# Antibody replacements against a bacterial DUF6810 protein

The target is a bacterial DUF6810 domain-containing protein, possibly just one domain of it.

Target sequence: MRKIITLFVFTILLSSCASEPEFIPIEKITEADKNYTIEDFKEIKFKQATQYDTRDLPGAISAYYGFIKNDQGKPNDYEIRFYESHISAVENGKKYAENISGENGCIKKQCSFFLENLKHRQKISEPSNVAGGAGNGIPIPKYQAYVIYGNFILLCPGYNENEALKSCTIIVKSLS

Starting antibody Fv: VH: EVQLVESGGGLVQPGGSLRLSCAASGFTFRDHNMVWVRQAPGKGLEWVAFINFFLGITYYADTMKGRFTISRDNSKNTLYLQMNSLRAEDTAVYYCTRRPVIRSYDGVWGQGTLVTVSS VL: DIQMTQSPSSLSASVGDRVTITCSASSSVHYVYWYQQKPGKSPKPWIYRTSKLHSGVPSRFSGSGSGTDFTLTISSLQPEDFATYYCQHRYRHPLTFGQGTKVEIK

Co-folded model of the target and the binder:
Amino acid sequence: MRKIITLFVFTILLSSCASEPEFIPIEKITEADKNYTIEDFKEIKFKQATQYDTRDLPGAISAYYGFIKNDQGKPNDYEIRFYESHISAVENGKKYAENISGENGCIKKQCSFFLENLKHRQKISEPSNVAGGAGNGIPIPKYQAYVIYGNFILLCPGYNENEALKSCTIIVKSLS
Amino acid sequence: EVQLVESGGGLVQPGGSLRLSCAASGFTFRDHNMVWVRQAPGKGLEWVAFINFFLGITYYADTMKGRFTISRDNSKNTLYLQMNSLRAEDTAVYYCTRRPVIRSYDGVWGQGTLVTVSS
Amino acid sequence: DIQMTQSPSSLSASVGDRVTITCSASSSVHYVYWYQQKPGKSPKPWIYRTSKLHSGVPSRFSGSGSGTDFTLTISSLQPEDFATYYCQHRYRHPLTFGQGTKVEIK
Repeated sequence: MRKIITLFVFTILLSSCASEPEFIPIEKITEADKNYTIEDFKEIKFKQATQYDTRDLPGAISAYYGFIKNDQGKPNDYEIRFYESHISAVENGKKYAENISGENGCIKKQCSFFLENLKHRQKISEPSNVAGGAGNGIPIPKYQAYVIYGNFILLCPGYNENEALKSCTIIVKSLS
Repeated sequence: EVQLVESGGGLVQPGGSLRLSCAASGFTFRDHNMVWVRQAPGKGLEWVAFINFFLGITYYADTMKGRFTISRDNSKNTLYLQMNSLRAEDTAVYYCTRRPVIRSYDGVWGQGTLVTVSS
Repeated sequence: DIQMTQSPSSLSASVGDRVTITCSASSSVHYVYWYQQKPGKSPKPWIYRTSKLHSGVPSRFSGSGSGTDFTLTISSLQPEDFATYYCQHRYRHPLTFGQGTKVEIK
């Protein structure tokens, strides 16, 4: 009886540890089948709120902020930066995407490389050390991951990098 | 192993209707865009229709637009093609295939199902 | 719609010959995709993004081109290369195919 219970518990734990292996996120930097434009994103129901001035985004030919509703109807915010080629997106855009995204992304004026509408790239956290949490969260990076796919860089929201990469992956697979 | 199996082909009169099915197995069907392609006897490949996995957005070749409807049922891992107002020129083998997802790679087409439209 | 035109429609060549198939797009498409189809079989993905071989494709196959003009080359034709070859663009819907090139062994 004790050995059977131990084996049964071990089997359950192994099943729990492997419970969500089916979703494989896209690699952060991936070539694509074609060059993309904002019209490709509008075809998957991207709702443009802002087009940015790209003078301070070296190599970028256009950049957009807006949202796409997920399959549950909830809007997720995205920033899309277009380049003339994959090589240009990687060589010119990677540092800028790294600067603003992830847990340690810079969302302050003093360290952000691209300052236009910086608040679009922030969200309010509710840290446990804030008394009661009511009304006074700390600004943190809205975009927890980026991908470079073909000629564009996509900044994706999420609780953490893993969830943000899942969000990016869904969008990129939808375009393909 | 990844498999796509088409069914529902057969003989139908002009003006008739037919629904094709494509049963998918060996991969996570709901995460893939899907395509129908046809080939008339002795002729080349013709792209027919596309369905997006995320929002169900569809595209059709102009000659099928308004007559054919692509759809999917993720709970059954099945792709469909509803064909209405069939014409003799719709006679073809109909293939389903999944859209490449990683590095433009896809090694899987179904075996095809024959649709014959004649009186 | 972007039309894809292949040339020649058919060809005959001997084992060991160099074979070249062309594919022209009615407007610029970035990349083309090649398929091999043997009689009675489904098409097989063969070359992707103009020049990259799918897994299991022999190195005697190559692809090149840009813009509107693309080629598939077989450097030394083998008996198993008897097939019809199709090009396709994926630039925008509809994702049209060329009409095909039938390669016959003399």

The site spans a loop containing Glu31, Asp33 and Lys34, a helical patch at Glu43 and Ile44, nearby strands, and the helix leading to the terminal Ser176. Numbering runs sequentially along each chain. All structures and binding outcomes here are computed, and nothing has been measured.

## Heavy-chain Arg99Lys

Arg99 in CDR-H3 forms a salt bridge with target Asp33 and hydrogen-bonds to the target's Ser176 backbone. Can lysine stand in?

The replacement is predicted to be harmless, and the starting design remains the running best. Lysine keeps the Ser176 bond but loses the salt bridge, suggesting that this pairing is dispensable.

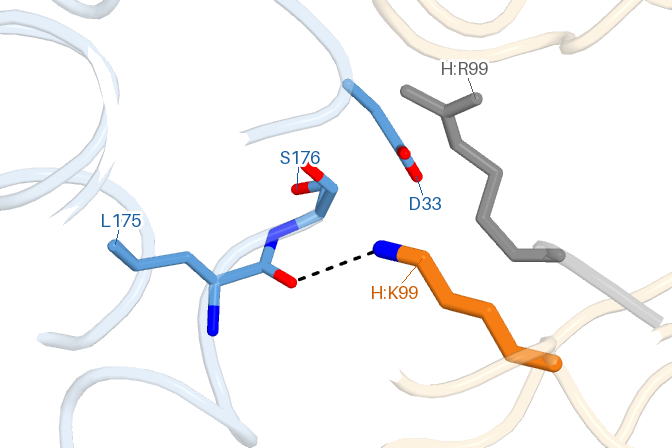
Heavy-chain Arg99Lys near target Asp33 and Ser176, with the old side chain gray, the new one orange and target residues blue. The close-ups each come from a single predicted structure, whose polar contacts are dashed; the text counts only contacts that most of the models share.

## Heavy-chain Asn33Ile

Asn33 in CDR-H1 hydrogen-bonds to the target backbone at Lys173 and Ser176. What happens with a nonpolar side chain here?

The variant scores above the start and becomes the running best. Isoleucine rests against target Ser174, while heavy-chain Phe54 reaches target Ile44 and the Leu55 backbone bonds to target Asp71. Better seating of CDR-H2 may outweigh the lost bonds.

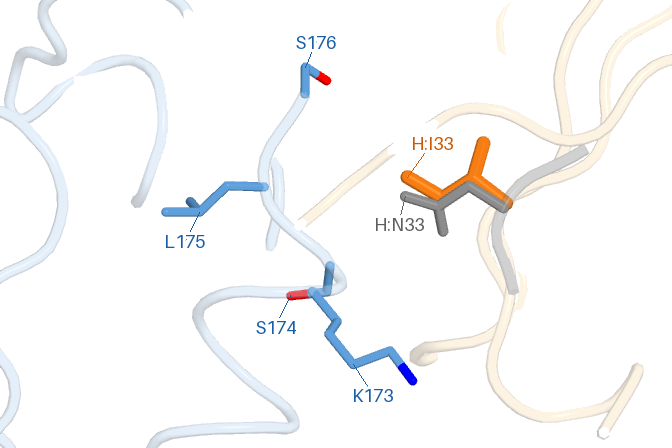
Heavy-chain Asn33Ile beside target Lys173, Ser174 and Ser176.

## Heavy-chain Asn52His, light-chain Tyr33Lys and Arg90Trp

Heavy-chain Asn52 bonds to the target's Ser174 backbone. Light-chain Tyr33 hydrogen-bonds to target Asp33, with which Arg90 forms a salt bridge. How does replacing all three fare?

It scores far below the running best and is dropped. The variant has no reliable modelled placement, so its contacts cannot explain the loss or single out a replacement.

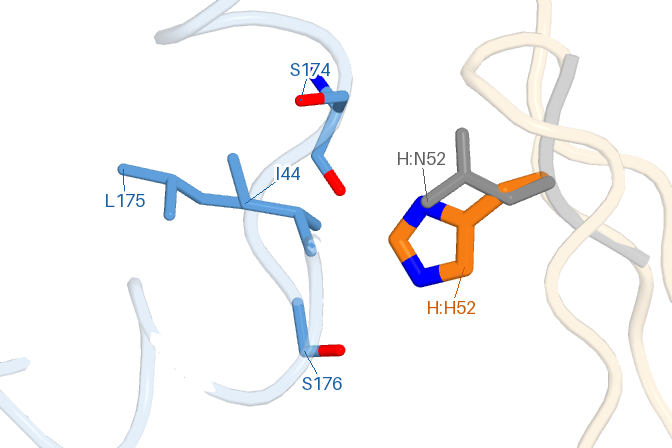
Heavy-chain Asn52His, overlaid on the earlier design's pose, near target Ile44, Ser174 and Ser176.

## Heavy-chain Phe54His, light-chain Arg92Lys

Heavy-chain Phe54 nestles among target Ile44, Ile68, Asn70, Ile170, Ile171 and Ser174. Light-chain Arg92 only grazes target Lys34. What do histidine and lysine do?

The pair is predicted to be very harmful and is discarded. His54 bonds to the target's Lys69 backbone but loses Ile44, Asn70 and Ile171, while Lys92 makes no lasting contact. A smaller, polar ring probably suits this greasy pocket poorly, though its effect is not isolated.

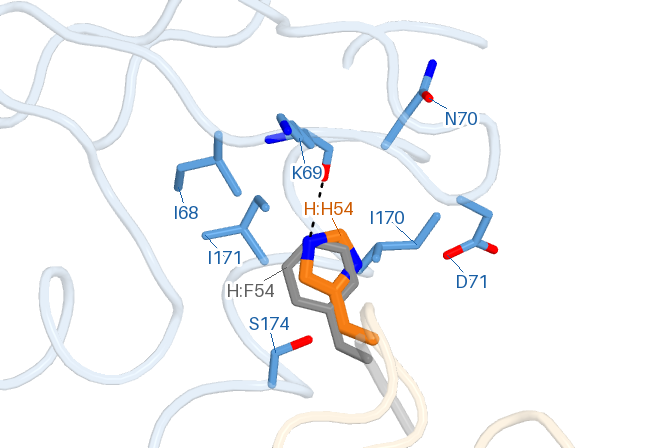
Heavy-chain Phe54His among target Ile68, Lys69, Asn70, Ile170 and Ile171.

## Heavy-chain Ile57Leu and Pro100Asn, light-chain His93Arg

Heavy-chain Ile57 lies against target Ile44, Pro100 has no stable contact, and light-chain His93 hydrogen-bonds to target Ser176. Where does this combination land?

It scores above the running best, and all three replacements carry forward. Leu57 still meets Ile44, Asn100 brushes target Lys173, and Arg93 keeps the Ser176 bond while adding a salt bridge to target Glu43. The heavy-chain Asp31 backbone also bonds to Lys173. These added polar contacts may help, but the credit cannot be divided.

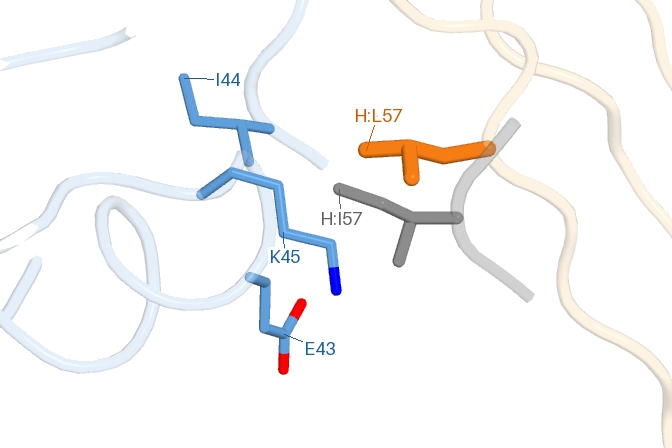
Heavy-chain Ile57Leu beside target Glu43, Ile44 and Lys45.

## Heavy-chain Phe53Val

Phe53 in CDR-H2 lies across target Lys173 and Ser174. How does a smaller hydrophobic residue compare?

Valine scores far below the running best and is not kept. It hardly reaches either residue, and neighbouring Phe54 loses target Ile44 and Ile171. The ring likely both covers the helix and positions its neighbour.

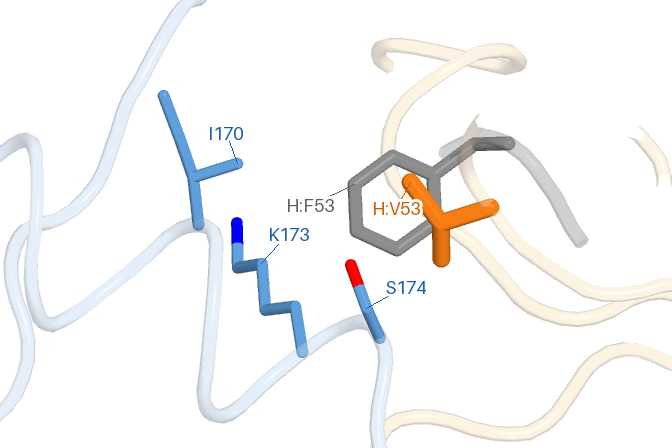
Heavy-chain Phe53Val beside target Ile170, Lys173 and Ser174.

## Light-chain Tyr33Trp and Arg93Leu

Tyr33 hydrogen-bonds to target Asp33, and Arg93 engages target Glu43 and Ser176. What follows when both become more hydrophobic?

The pair is predicted to be helpful and joins the running best. Trp33 presses against Asp33 and Leu93 against Ser176, without the former polar bonds. Heavy-chain Ile102 gains target Tyr149, and light-chain Arg49 bonds to the target's Ala32 backbone. A closer overall fit may be responsible, and the Glu43 salt bridge appears unnecessary.

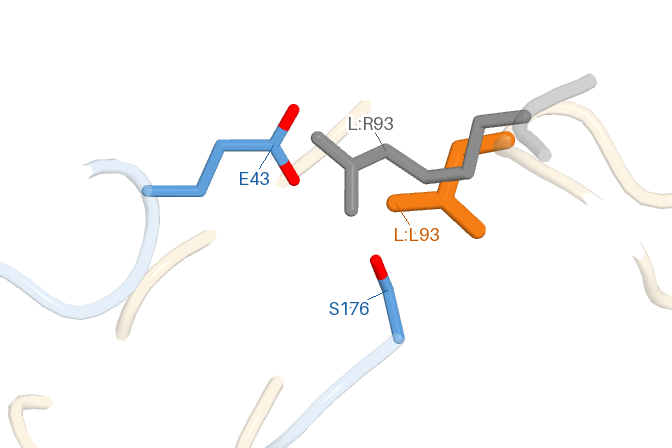
Light-chain Arg93Leu near target Glu43 and Ser176.

## Heavy-chain Gly26Tyr and Thr28Lys

In CDR-H1, Gly26 makes no consistent contact and Thr28 bonds to the target's Glu22 backbone. Do larger side chains matter here?

The variant scores about level with the running best, which stays. Tyr26 meets target Ser19 and forms a backbone bond with Glu20, while Lys28 leans on Glu22. This peripheral stretch may be too flexible to reward extra contact.

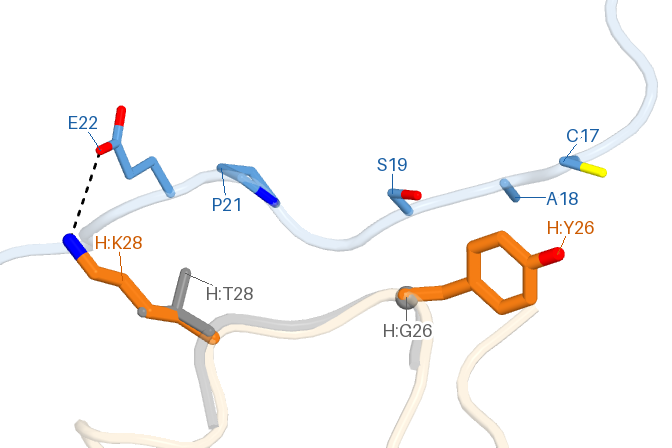
Heavy-chain Gly26Tyr and Thr28Lys near target Ser19, Pro21 and Glu22.

## Heavy-chain Leu57Lys, light-chain Tyr31His and Tyr91Glu

Heavy-chain Leu57 touches target Ile44, and light-chain Tyr31 touches target Asp33. Light-chain Tyr91 lies along target Lys34 and bonds to it through its own backbone. What is the effect of more polar residues?

Together they are predicted to be harmful and are set aside. Lys57 exchanges Ile44 for a bond to the target's Glu43 backbone. His31 still meets Asp33, and Glu91 keeps only the backbone bond. Lost packing at 57 and 91 is a plausible cause, though neither is tested alone.

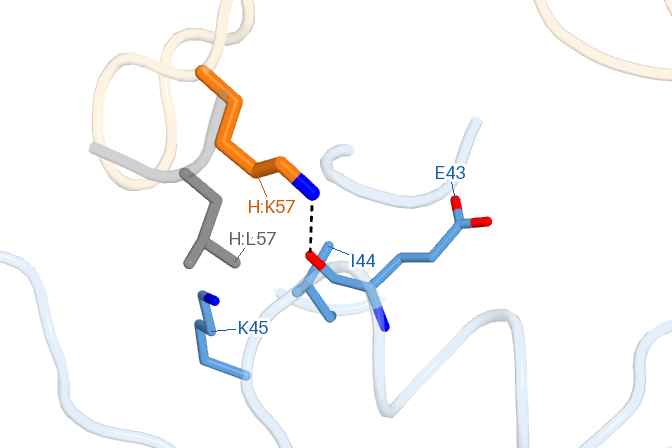
Heavy-chain Leu57Lys beside target Glu43, Ile44 and Lys45.

## Heavy-chain Phe53Val and Ser104Trp

Phe53 covers target Lys173 and Ser174, while Ser104 in CDR-H3 hydrogen-bonds to target Asp33. How does valine fare when paired with tryptophan?

The variant falls far below the running best, so neither replacement stays. Val53 touches only Lys173, Trp104 finds no steady partner, and Phe54 again loses target Ile44 and Ile171. Valine alone gives a large drop, so it could explain this one, leaving tryptophan's effect uncertain.

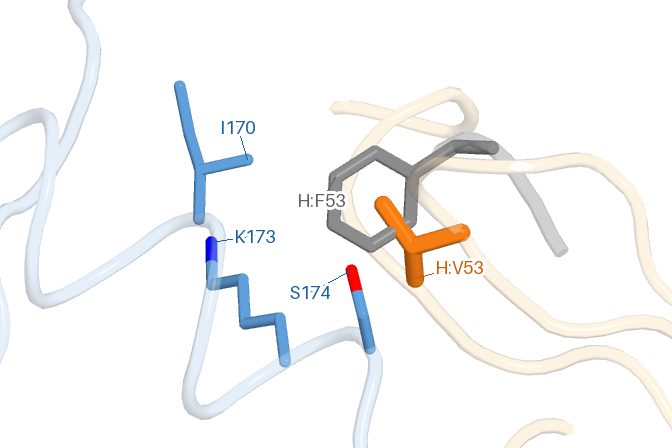
Heavy-chain Phe53Val near target Ile170, Lys173 and Ser174.

## Heavy-chain Asn52Arg, light-chain Tyr91Pro

Heavy-chain Asn52 sits against target Ser174 and bonds to its backbone, while light-chain Tyr91 holds target Lys34. What do arginine and proline bring?

A very harmful effect is predicted, and the running best stands. Arg52 keeps the Ser174 bond and adds target Glu43, Ile44 and Ser176, but Pro91 loses the backbone bond and scarcely touches Lys34. Proline cannot donate a backbone hydrogen bond, and arginine's bulk may shift the interface. Either could be responsible.

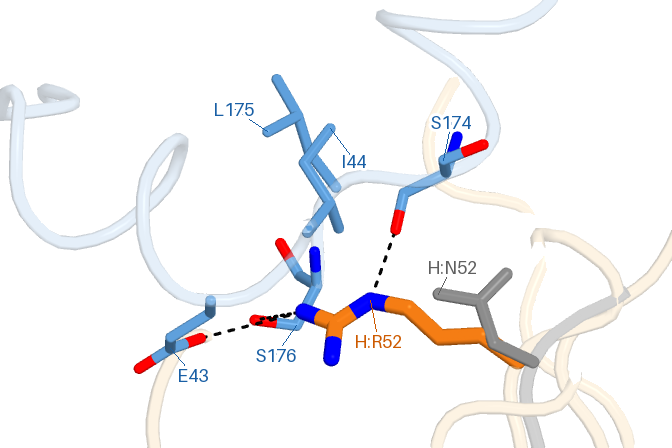
Heavy-chain Asn52Arg among target Glu43, Ile44, Ser174 and Ser176.

## Heavy-chain Ile102Asp

Ile102 in CDR-H3 fits against target Ile26, Tyr149 and Lys173. What does a negative charge do near that lysine?

Aspartate scores below the running best and is left out. It loses these partners and merely skims target Thr30. The spot probably favors nonpolar contact, including with the lysine's hydrocarbon stem.

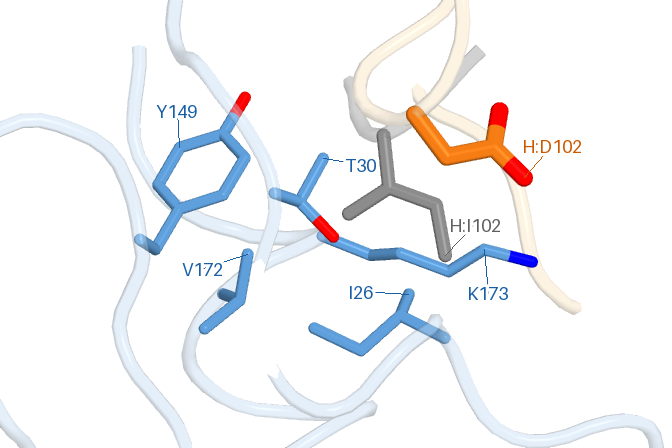
Heavy-chain Ile102Asp near target Ile26, Thr30, Tyr149 and Lys173.

## Light-chain Tyr31Phe

Tyr31 in CDR-L1 rests on target Asp33. Does its hydroxyl matter?

Removing it is predicted to be harmless, and the running best keeps tyrosine. Phenylalanine makes the same contact, so the ring seems sufficient.

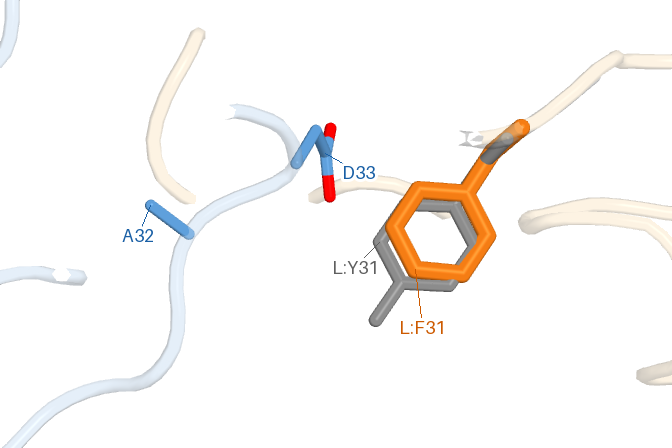
Light-chain Tyr31Phe beside target Ala32 and Asp33.

## Light-chain Arg49Ile

Arg49 in CDR-L2 forms salt bridges with target Glu31 and Asp33 and bonds to the Glu31 and Ala32 backbone. How does isoleucine compare?

This variant scores below the running best and is not adopted. Isoleucine only lies against Asp33, and the acidic loop probably misses arginine's charge and hydrogen bonds.

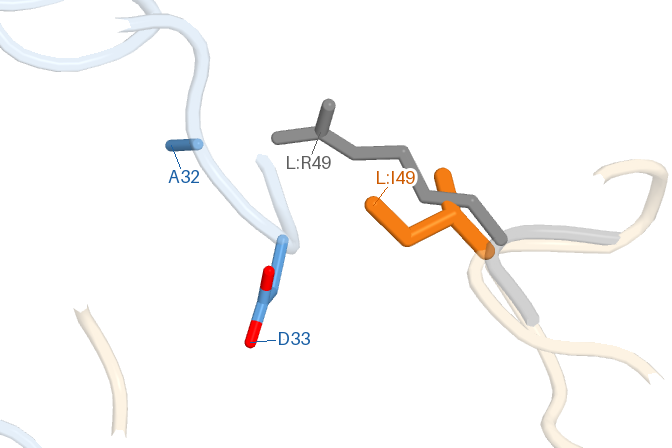
Light-chain Arg49Ile near target Ala32 and Asp33, with the earlier binder overlaid on the variant's pose.

## The final design

The overall best carries heavy-chain Asn33Ile, Ile57Leu and Pro100Asn with light-chain Tyr33Trp and His93Leu, the last reached by way of arginine. It scores far above the start, with a confidently predicted interface.

Final sequence: VH: EVQLVESGGGLVQPGGSLRLSCAASGFTFRDHIMVWVRQAPGKGLEWVAFINFFLGLTYYADTMKGRFTISRDNSKNTLYLQMNSLRAEDTAVYYCTRRNVIRSYDGVWGQGTLVTVSS VL: DIQMTQSPSSLSASVGDRVTITCSASSSVHYVWWYQQKPGKSPKPWIYRTSKLHSGVPSRFSGSGSGTDFTLTISSLQPEDFATYYCQHRYRLPLTFGQGTKVEIK

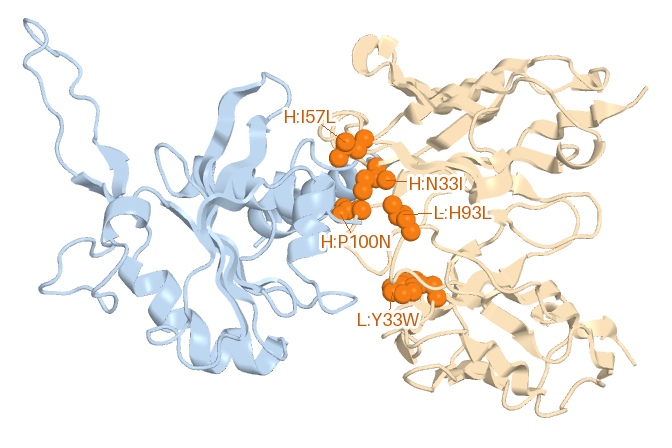
The final complex, with the target pale blue, the binder pale orange and side chains that differ from the start as orange spheres.

## What this target wants

The predictions favor hydrophobic cover around the target's last helix. In the heavy chain, that means Phe53 over Lys173 and Ser174, Ile102 against Ile26 and Tyr149, and isoleucine over asparagine at 33. Combined replacements also point, less directly, to Phe54 in the isoleucine pocket, a nonpolar residue at 57 and compact Asn52.

In the light chain, they favor Arg49 facing the acidic loop and accept tyrosine or phenylalanine at 31. Trp33 and Leu93 are supported as a pair, and Tyr91 appears worth keeping against target Lys34.

The clearest things to avoid are valine at heavy-chain 53, aspartate at heavy-chain 102 and isoleucine in place of light-chain Arg49. Extra contacts at the rim bring no predicted gain, and salt bridges vary in value, so each needs judging in its own setting.